The target is a DUF3088 domain-containing protein from Vibrionaceae.

Target sequence: MKPILFVLKMPFQDEGESWICSHCALIEGAIQVNQSWEDHIDIRRIDFPKPRREVVELIGEDKQWLPVLILEDNVTLTDPIEIINYLASTFGGAKVHP

Starting antibody Fv, numbered sequentially along each chain: VH: QVQLVQSGAEVKKPGSSVKVSCKASGGIIMFYDISWVRQAPGQGLEWMGWIDAYDGKTNYAQKFQGRVIITADESSNTAYMELNSLKSEDTAVYYCAKIQSSVTIKKNFYSILFFDIWGQGTMVTVSS VL: DIVLTQTPLSLPVSLGDQASISCRSSQSLLDNYGNNGLHWYLQKPGQSPKLLIYKVSNRASGVPDRFSGSGSGTDFTLKISRVEAEDLGVYFCSQSDSEGRFTFGAGTKLELK

Co-folded model of the target and the binder:
């Protein structure tokens, strides 16, 4: 079973402006530094508008903000620092510098 | 790596209030649900309530409803628990704890919850 | 409210013994998806509780495999295959329900004979 990582697809449009999500950008940067992670995780890039159907189907409507990492037994990590550090410790690679 | 660091011990008189802080270190509080659990001397654990730090939604144990206020502050990366109208039986160690969810398919985030990280505890003594 | 009853309340052991702790729930903890919201914590002397096992049988990170959990519905068991000195303390079972509420067992003190 591969962990599922949800991040916002970037850039996204909101109120006529183009945006990035800073926390999802941190995750995307970590993936870029640790390219082997892509072989171990199912990365899904989600459109900004709600409902975010793929997210809702797995963890419900109450927590649609991203990023989210879903592990075995559906344990769900929502802190981007914890997500990166989990991936680094599990699959090898660089962690978030304190 | 994430730590929850609580404020120091407090001595309070009956009828007063106490506010205990719980600061996240190595993590971002707005992404957590933070629970408060207390333990009277020589006794077991008693759940008080929790907060979703992102939107401020709270869930309080019935015993504490109306006396407990749980809040979170993104800018200070800190959660707080305030207990009002203190009595001698409120003498206890108060813990904050980070909730971890294990969600079943087609279900809400809060279906299975447990506490993966605990603060060090804050002794609150209520004495006349 | 769901009541969790732990037995025994005190469990004297020698190092190297097997240990078994029971947690019984006043209501079934089995949800519609086959999961039980039953968890175990260890509180070592002078420390805060720490997660030991979640969802009946899943060991938390860093928990040695001498710890195992089992059960379903109303009856749950924590086993230690070979007690070590660092295992001494108070073990609590805890339940989480579908509305995000928690209760704890009264605790089982694992202590040297």
């Amino acid at each position: 079973m591969k962990p599922i990582l949800f991040v916002l697809k970037m850039p996204f449009q909101d109120e006529g402006e183009s945006w990035i999500c800073s926390h999802c950008a941190l995750i995307e940067g970590a993936i870029q530094v640790n390219q082997s992670w892509e072989d171990h995780i199912d990365i899904r890039r989600i459109d900004f508008p709600k409902p975010r159907r793929e997210v809702v189907e797995l963890i419900g409507e109450d927590k649609q903000w991203l990023p989210v990492l879903i592990l075995e037994d559906n344990v769900t990590l929502t802190d981007p620092i914890e997500i990166i550090n989990y991936l680094a410790s599990t699959f090898g690679g660089a962690k978030v510098h304190p | 790596q994430v730590q929850l660091v609580q404020s120091g011990a407090e001595v309070k008189k009956p009828g007063s209030s106490v506010k205990v802080s719980c600061k996240a270190s190595g993590g971002i509080i707005m992404f957590y649900d933070i629970s408060w659990v207390r333990q009277a001397p020589g006794q077991g654990l008693e759940w008080m309530g929790w907060i979703d730090a992102y939107d401020g939604k709270t869930n309080y144990a019935q015993k504490f409803q109306g006396r407990v206020i749980i809040t979170a502050d993104e800018s200070s990366n800190t959660a707080y628990m305030e207990l009002n109208s203190l009595k001698s039986e409120d003498t206890a160690v108060y813990y904050c704890a980070k909730i971890q969810s294990s969600v079943t398919i087609k279900k809400n985030f809060y279906s299975i919850l447990f506490f993966d990280i605990w603060g060090q505890g804050t002794m609150v003594t209520v004495s006349s | 409210d769901i009541v969790l009853t732990q037995t025994p309340l005190s469990l004297p052991v020698s190092l190297g013994d097997q240990a078994s702790i029971s947690c019984r729930s006043s209501q079934s903890l089995l949800d519609n998806y086959g999961n039980n919201g039953l968890h175990w914590y260890l509180q070592k002397p002078g420390q805060s509780p720490k997660l030991l096992i979640y969802k009946v049988s899943n060991r938390a990170s860093g928990v040695p495999d001498r710890f195992s959990g089992s059960g379903s519905g109303t009856d749950f068991t924590l086993k230690i295959s070979r007690v070590e000195a660092e295992d001494l303390g108070v073990y609590f079972c805890s339940q989480s329900d579908s509305e995000g509420r928690f209760t704890f067992g009264a605790g089982t003190k694992l202590e040297l004979k």

Every structure here, and every gain, loss or tie, is computed rather than measured.

Round 1 makes heavy K107L, N108H and F109Q in the starting design, our template. In CDR-H3, K107 and N108 graze target I59 and G60, while F109 packs against target K63 and shares a backbone hydrogen bond with I59. Is binding stronger or weaker?

Prediction: Weaker. The variant has no reliable pose, so its contacts cannot tell us which mutation is responsible.

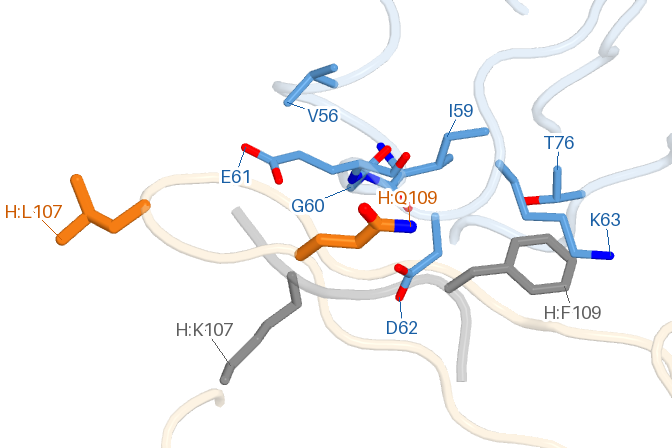
Heavy F109Q and K107L overlaid on the template's pose near target I59, G60 and K63, with old side chains gray, new ones orange and target residues blue. Dashes in these pictures mark polar contacts in a single prediction; only those that persist from model to model count as bonds in the text.

Round 2 tries heavy D33E, Y54S and F109M. D33 forms a salt bridge with target K63, Y54 rests on target W65, and F109 touches target I59 and K63. Is the variant at least as good as the template?

Prediction: Yes, it roughly matches it. E33 and S54 make no steady contact, and M109 lies against target I59 and G60. The lost contacts appear dispensable, or else compensated.

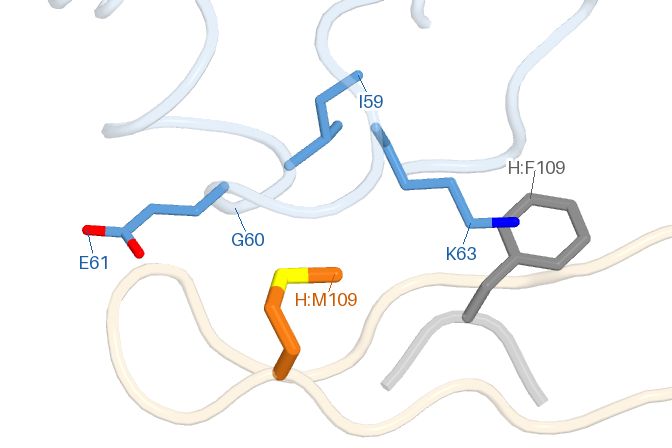
Heavy F109M near target I59, G60 and K63, with the template overlaid on the new pose.

Round 3 combines heavy G27L and Y32R with light N58T. G27 brushes target D79, Y32 packs and hydrogen-bonds with it, and N58 grazes target D73. Does the variant bind more tightly or more loosely?

Prediction: More loosely, with no dependable pose. Arginine might seem a natural partner for D79, but CDR-H1 may need the tyrosine's shape or the glycine's compactness.

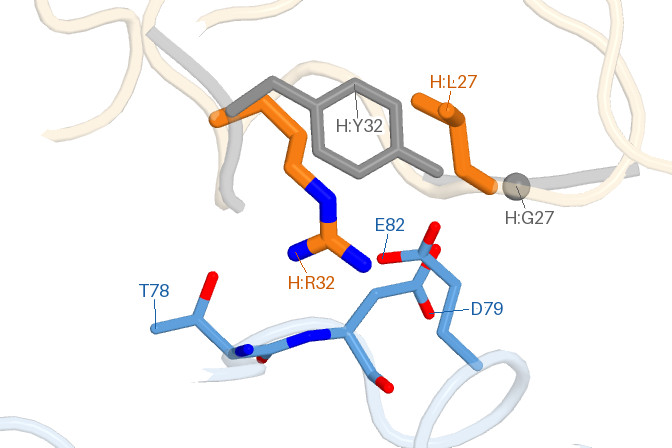
Heavy Y32R and G27L overlaid on the template's pose near target T78, D79 and E82.

Round 4 pairs heavy Y54H with S101R. Y54, in CDR-H2, sits on target W65, and S101, in CDR-H3, bonds backbone to backbone with target strand residue T76. Would these mutations disrupt binding?

Prediction: No, they greatly enhance it, and both enter the template. H54 keeps a ring on W65, R101 keeps the T76 bond, and heavy I28 gains packing on target P80. R101 also brings its positive charge close to target K63, normally a liability, so the contacts do not explain a gain this large.

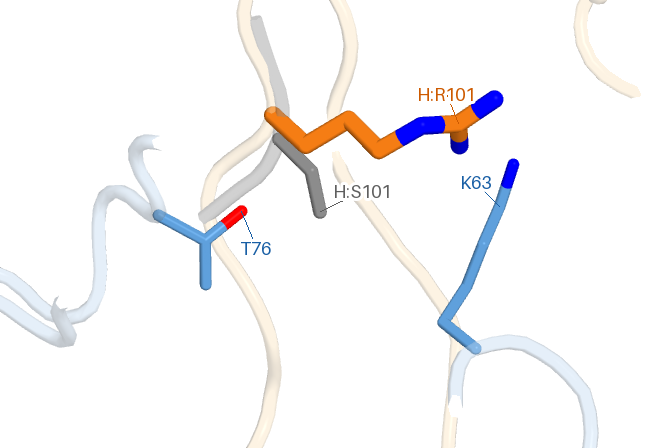
Heavy S101R beside target K63 and T76.

Round 5 makes heavy S102V, F109P and F114Y. In the new template, S102 hydrogen-bonds to the backbone of target D73, F109 covers target E57 through G60, and F114 skims target V75. Stronger or weaker?

Prediction: About equal, so the template stands. V102 packs on target N74 and V75, P109 on L58 and I59, and Y114 still skims V75. The new packing may be offset by losses that include heavy K98's salt bridge to target E82.

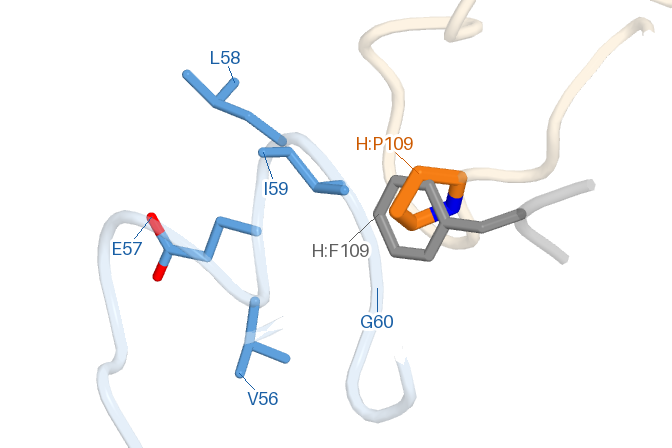
Heavy F109P beside target V56 through G60.

Round 6 tests heavy F31M, I105K and F109P. F31 lies against target H23, T78, D79 and P80, I105 against L58 and N74, and F109 against E57 through G60. Does this variant hold its own against the template?

Prediction: Yes, and it surpasses it, so all three carry forward. M31 keeps F31's backbone bond to T78 and its packing except on P80. K105 touches target M1 and N74, and P109 touches L58 and I59. Heavy I28 now reaches target H23, perhaps because flexible methionine lets CDR-H1 settle more closely, though no mutation is isolated.

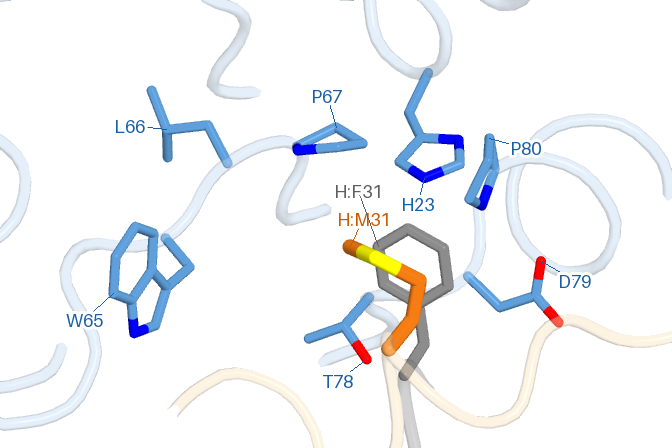
Heavy F31M among target H23, W65, T78, D79 and P80.

Round 7 brings heavy A53G and S102V together with light N32D. Only S102 has a steady contact, with target V75. Tighter or looser?

Prediction: Tighter, and all three join the template. V102 packs on target N74 and V75, while G53 and D32 stay off the target. Heavy R101 gains a hydrogen bond to the backbone of target I59 and sheds its unfavorable charge pairing with K63. Valine suits an extended strand, but it was part of a tie in round 5, so its partners or the surrounding changes probably matter.

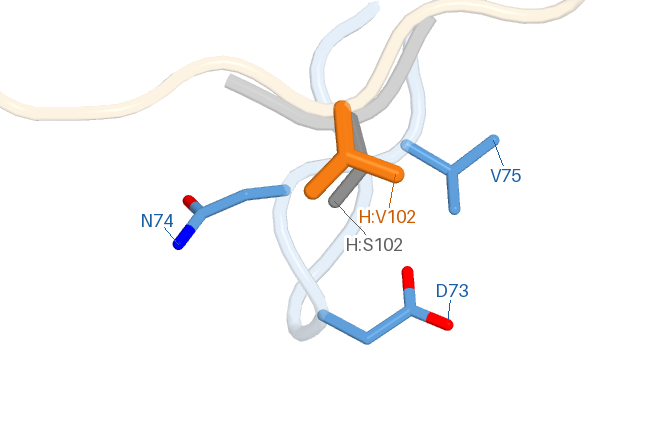
Heavy S102V beside target D73, N74 and V75.

Round 8 introduces heavy R101H and S111P with light E99S. R101 packs on target K63 and hydrogen-bonds to I59 and T76; the other two have no lasting contact. Does binding suffer?

Prediction: Yes, it weakens. H101 retains the K63 packing and the backbone pairing with T76 but loses the I59 bond. Histidine may be too short to reach, and P111 could also strain the loop.

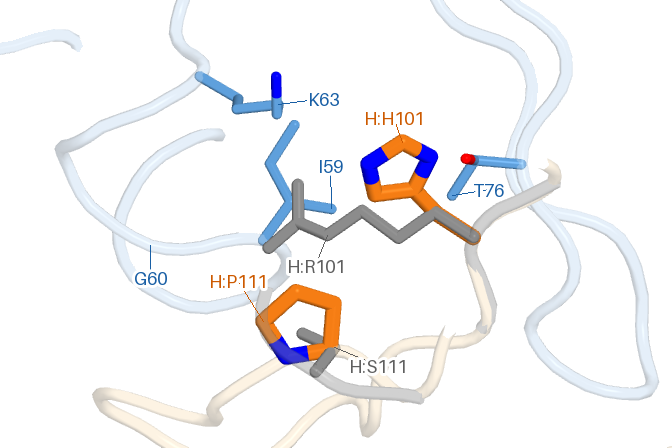
Heavy R101H and S111P near target I59, K63 and T76.

Round 9 makes heavy M31F, H54Y and R101Y. M31 touches target H23 and T78 through P80, H54 touches W65, and R101 spans I59, K63 and T76. Is binding stronger or weaker?

Prediction: Much weaker. F31 and Y54 keep their predecessors' contacts, and Y101 hydrogen-bonds to K63 but loses I59. Heavy I28 comes away from target H23 and P80, and heavy D52 from W65, which suggests the three aromatic rings seat the loops less well.

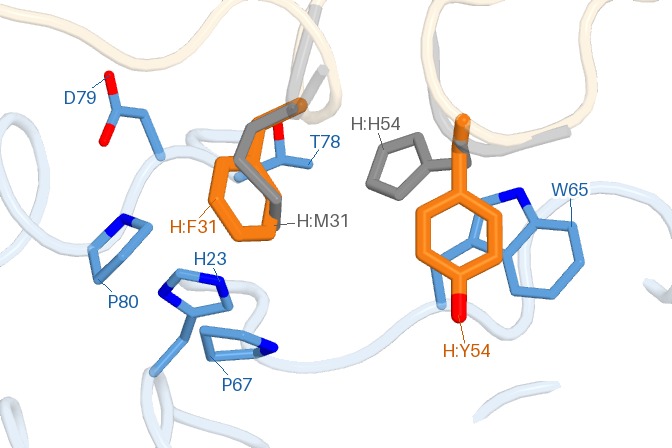
Heavy M31F and H54Y near target H23, W65, T78 and P80.

Round 10 tries heavy K106G and Y110T with light E99G, all in CDR3 loops and none in steady contact with the target. Does the variant keep up with the template?

Prediction: Yes, it is about level. G106 grazes target E57, the other two remain clear, and heavy P109 picks up target L58 and I59. These side chains seem to contribute little.

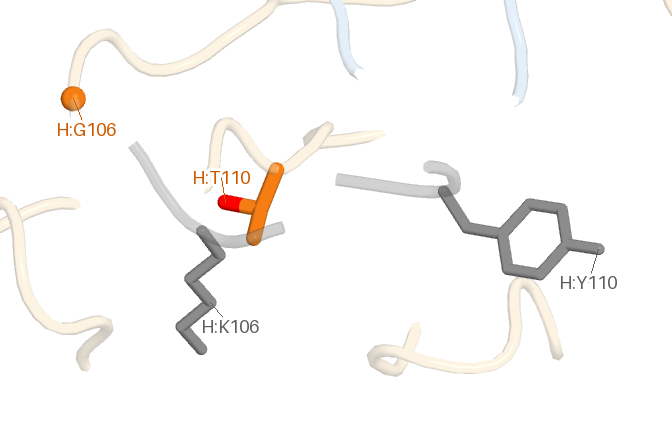
Heavy K106G and Y110T, with the template overlaid on the new pose and no target residue close enough to draw.

Round 11 combines heavy N108P and F114Y with light Y33N, again at positions without a steady target contact. Tighter or looser?

Prediction: Neither, and the template stays. Of the new residues only Y114 reaches the target, brushing V75. Heavy R101 loses its I59 bond without an evident penalty, so that bond alone is unlikely to explain arginine's value.

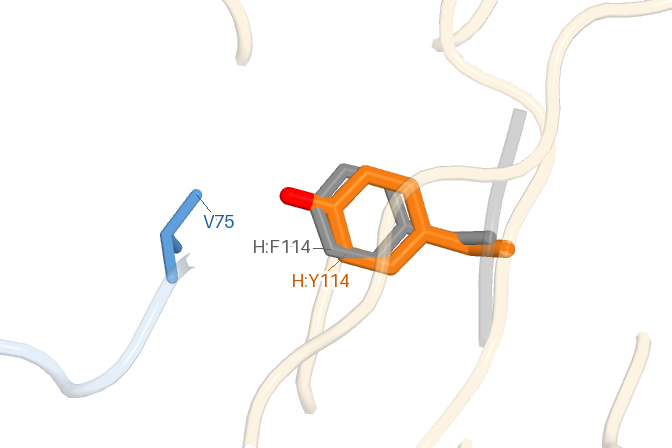
Heavy F114Y beside target V75.

Round 12 restores three starting residues through heavy R101S, V102S and P109F. R101 engages target I59, K63 and T76, V102 packs on N74 and V75, and P109 touches D62. Would this disrupt binding?

Prediction: Yes, binding drops. S101 holds T76 but reaches neither I59 nor K63. S102 trades N74 packing for a hydrogen bond to the D73 backbone, and F109 covers L58 through G60. Position 109 has been tolerant, so the two serines are the likelier cause.

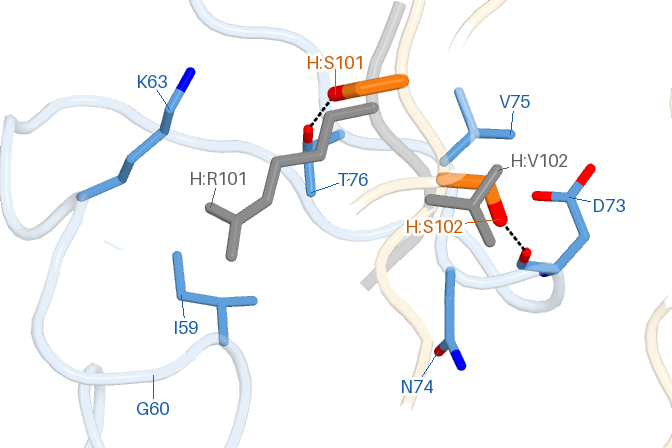
Heavy R101S and V102S near target I59, K63 and D73 through T76.

Round 13 makes heavy Q100G and R101P with light Y54E. Q100 packs on target V75, and R101 contacts I59, K63 and T76. Light Y54, a framework residue, packs on V75 and hydrogen-bonds to target D73. Stronger or weaker?

Prediction: Far weaker, with no credible pose. Proline lacks the backbone NH used in strand pairing, glycine removes packing, and glutamate puts negative charge near D73. Any of these could contribute.

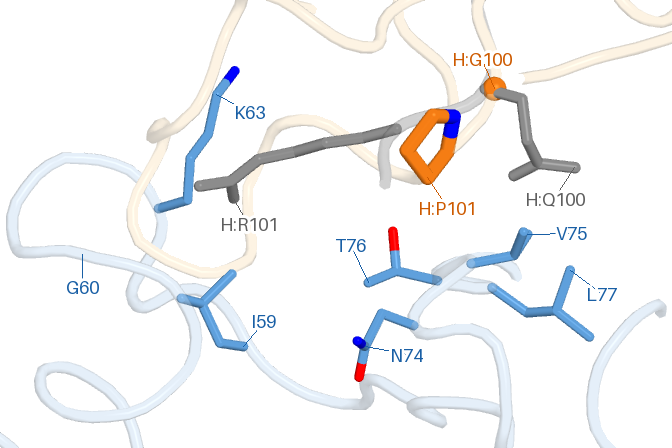
Heavy R101P and Q100G overlaid on the template's pose near target K63, V75 and T76.

Round 14 tests heavy H54Y with light E99S and G100K. H54 rests on target W65, while the two CDR-L3 residues make no steady contact. Is this at least as good as the template?

Prediction: No, it falls short, although Y54 still packs on W65 and both light K100 and heavy R101 form salt bridges with target D62. R101 also loses its I59 bond and again faces K63's charge. Both returns to heavy Y54 accompany losses, hinting that histidine fits better, but both uses of light E99S do too.

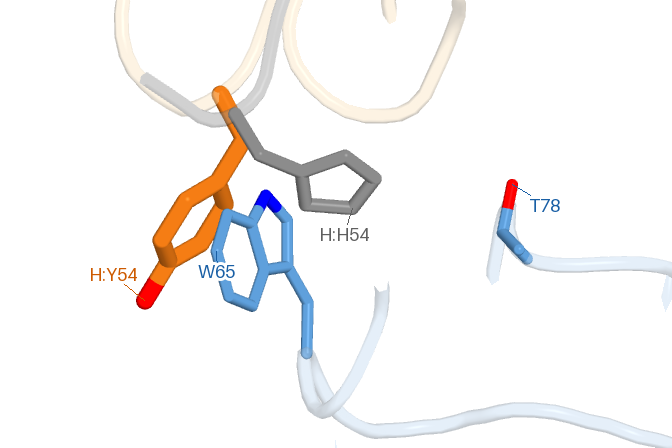
Heavy H54Y beside target W65 and T78.

Round 15 combines heavy G27D and R101S with light Y54Q. G27 skims target D79 and I81, R101 reaches I59, K63 and T76, and light Y54 holds D73 and V75. Tighter or looser?

Prediction: Much looser, and no pose can be trusted. R101S kept a pose in round 12, so the other mutations probably add to the damage. Aspartate could repel D79, and glutamine lacks tyrosine's broad packing face.

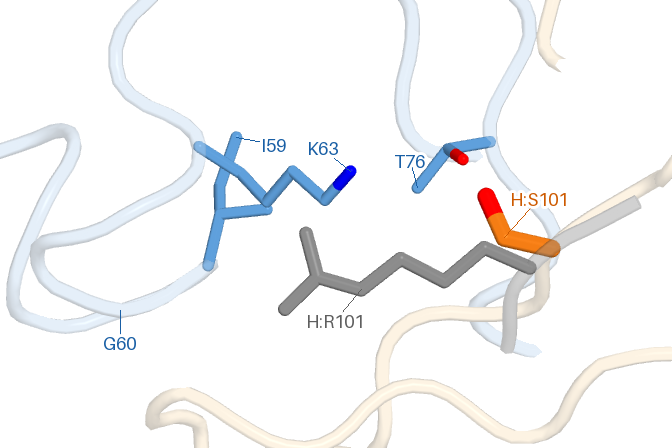
Heavy R101S overlaid on the template's pose near target I59, K63 and T76.

Round 16 pairs heavy Y110T with light N36T, neither position in steady contact with the target. Is binding disrupted?

Prediction: No, it looks undisturbed, and the template stays. Both threonines remain off the target, which probably explains the tie.

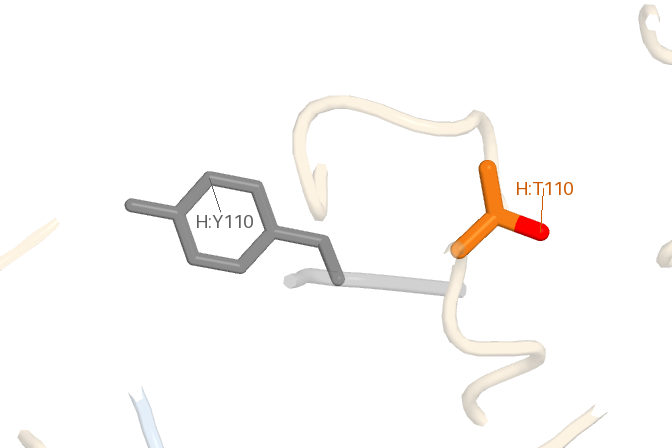
Heavy Y110T, with the template overlaid on the new pose and no target residue close enough to draw.

The best design is the template from round 7, carrying heavy F31M, A53G, Y54H, S101R, S102V, I105K and F109P plus light N32D. It is predicted to bind far better than the start, with a confidently modelled interface.

Final sequence: VH: QVQLVQSGAEVKKPGSSVKVSCKASGGIIMMYDISWVRQAPGQGLEWMGWIDGHDGKTNYAQKFQGRVIITADESSNTAYMELNSLKSEDTAVYYCAKIQRVVTKKKNPYSILFFDIWGQGTMVTVSS VL: DIVLTQTPLSLPVSLGDQASISCRSSQSLLDDYGNNGLHWYLQKPGQSPKLLIYKVSNRASGVPDRFSGSGSGTDFTLKISRVEAEDLGVYFCSQSDSEGRFTFGAGTKLELK

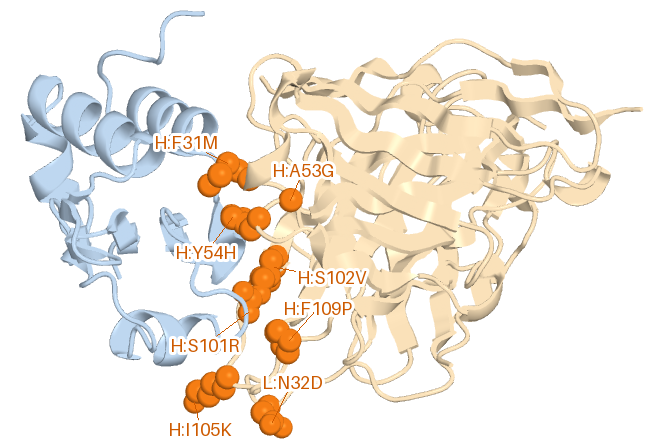
The final complex, with the target pale blue, the binder pale orange and side chains that differ from the start as orange spheres.

So what does this target want? The predictions favor a CDR-H3 that pairs its backbone with the target strand from N74 to T76. That means long arginine at heavy 101, valines packing at 102 and 103, and Q100 and light Y54 against target V75. They also favor hydrophobic heavy I28 and M31 around target H23 and P80, heavy Y32 on D79, and a compact histidine at heavy 54 on W65. Heavy D33 and D52 pair with target K63, and heavy K98 with E82, although D33's and K98's salt bridges each vanished in a tie.

Heavy 106, 109, 110 and 114 look tolerant. The predictions argue against replacing heavy R101, G27 or Y32, or light Y54, and against counting on extra salt bridges to improve binding. Because every mutation came with others, these preferences are inferences from combinations.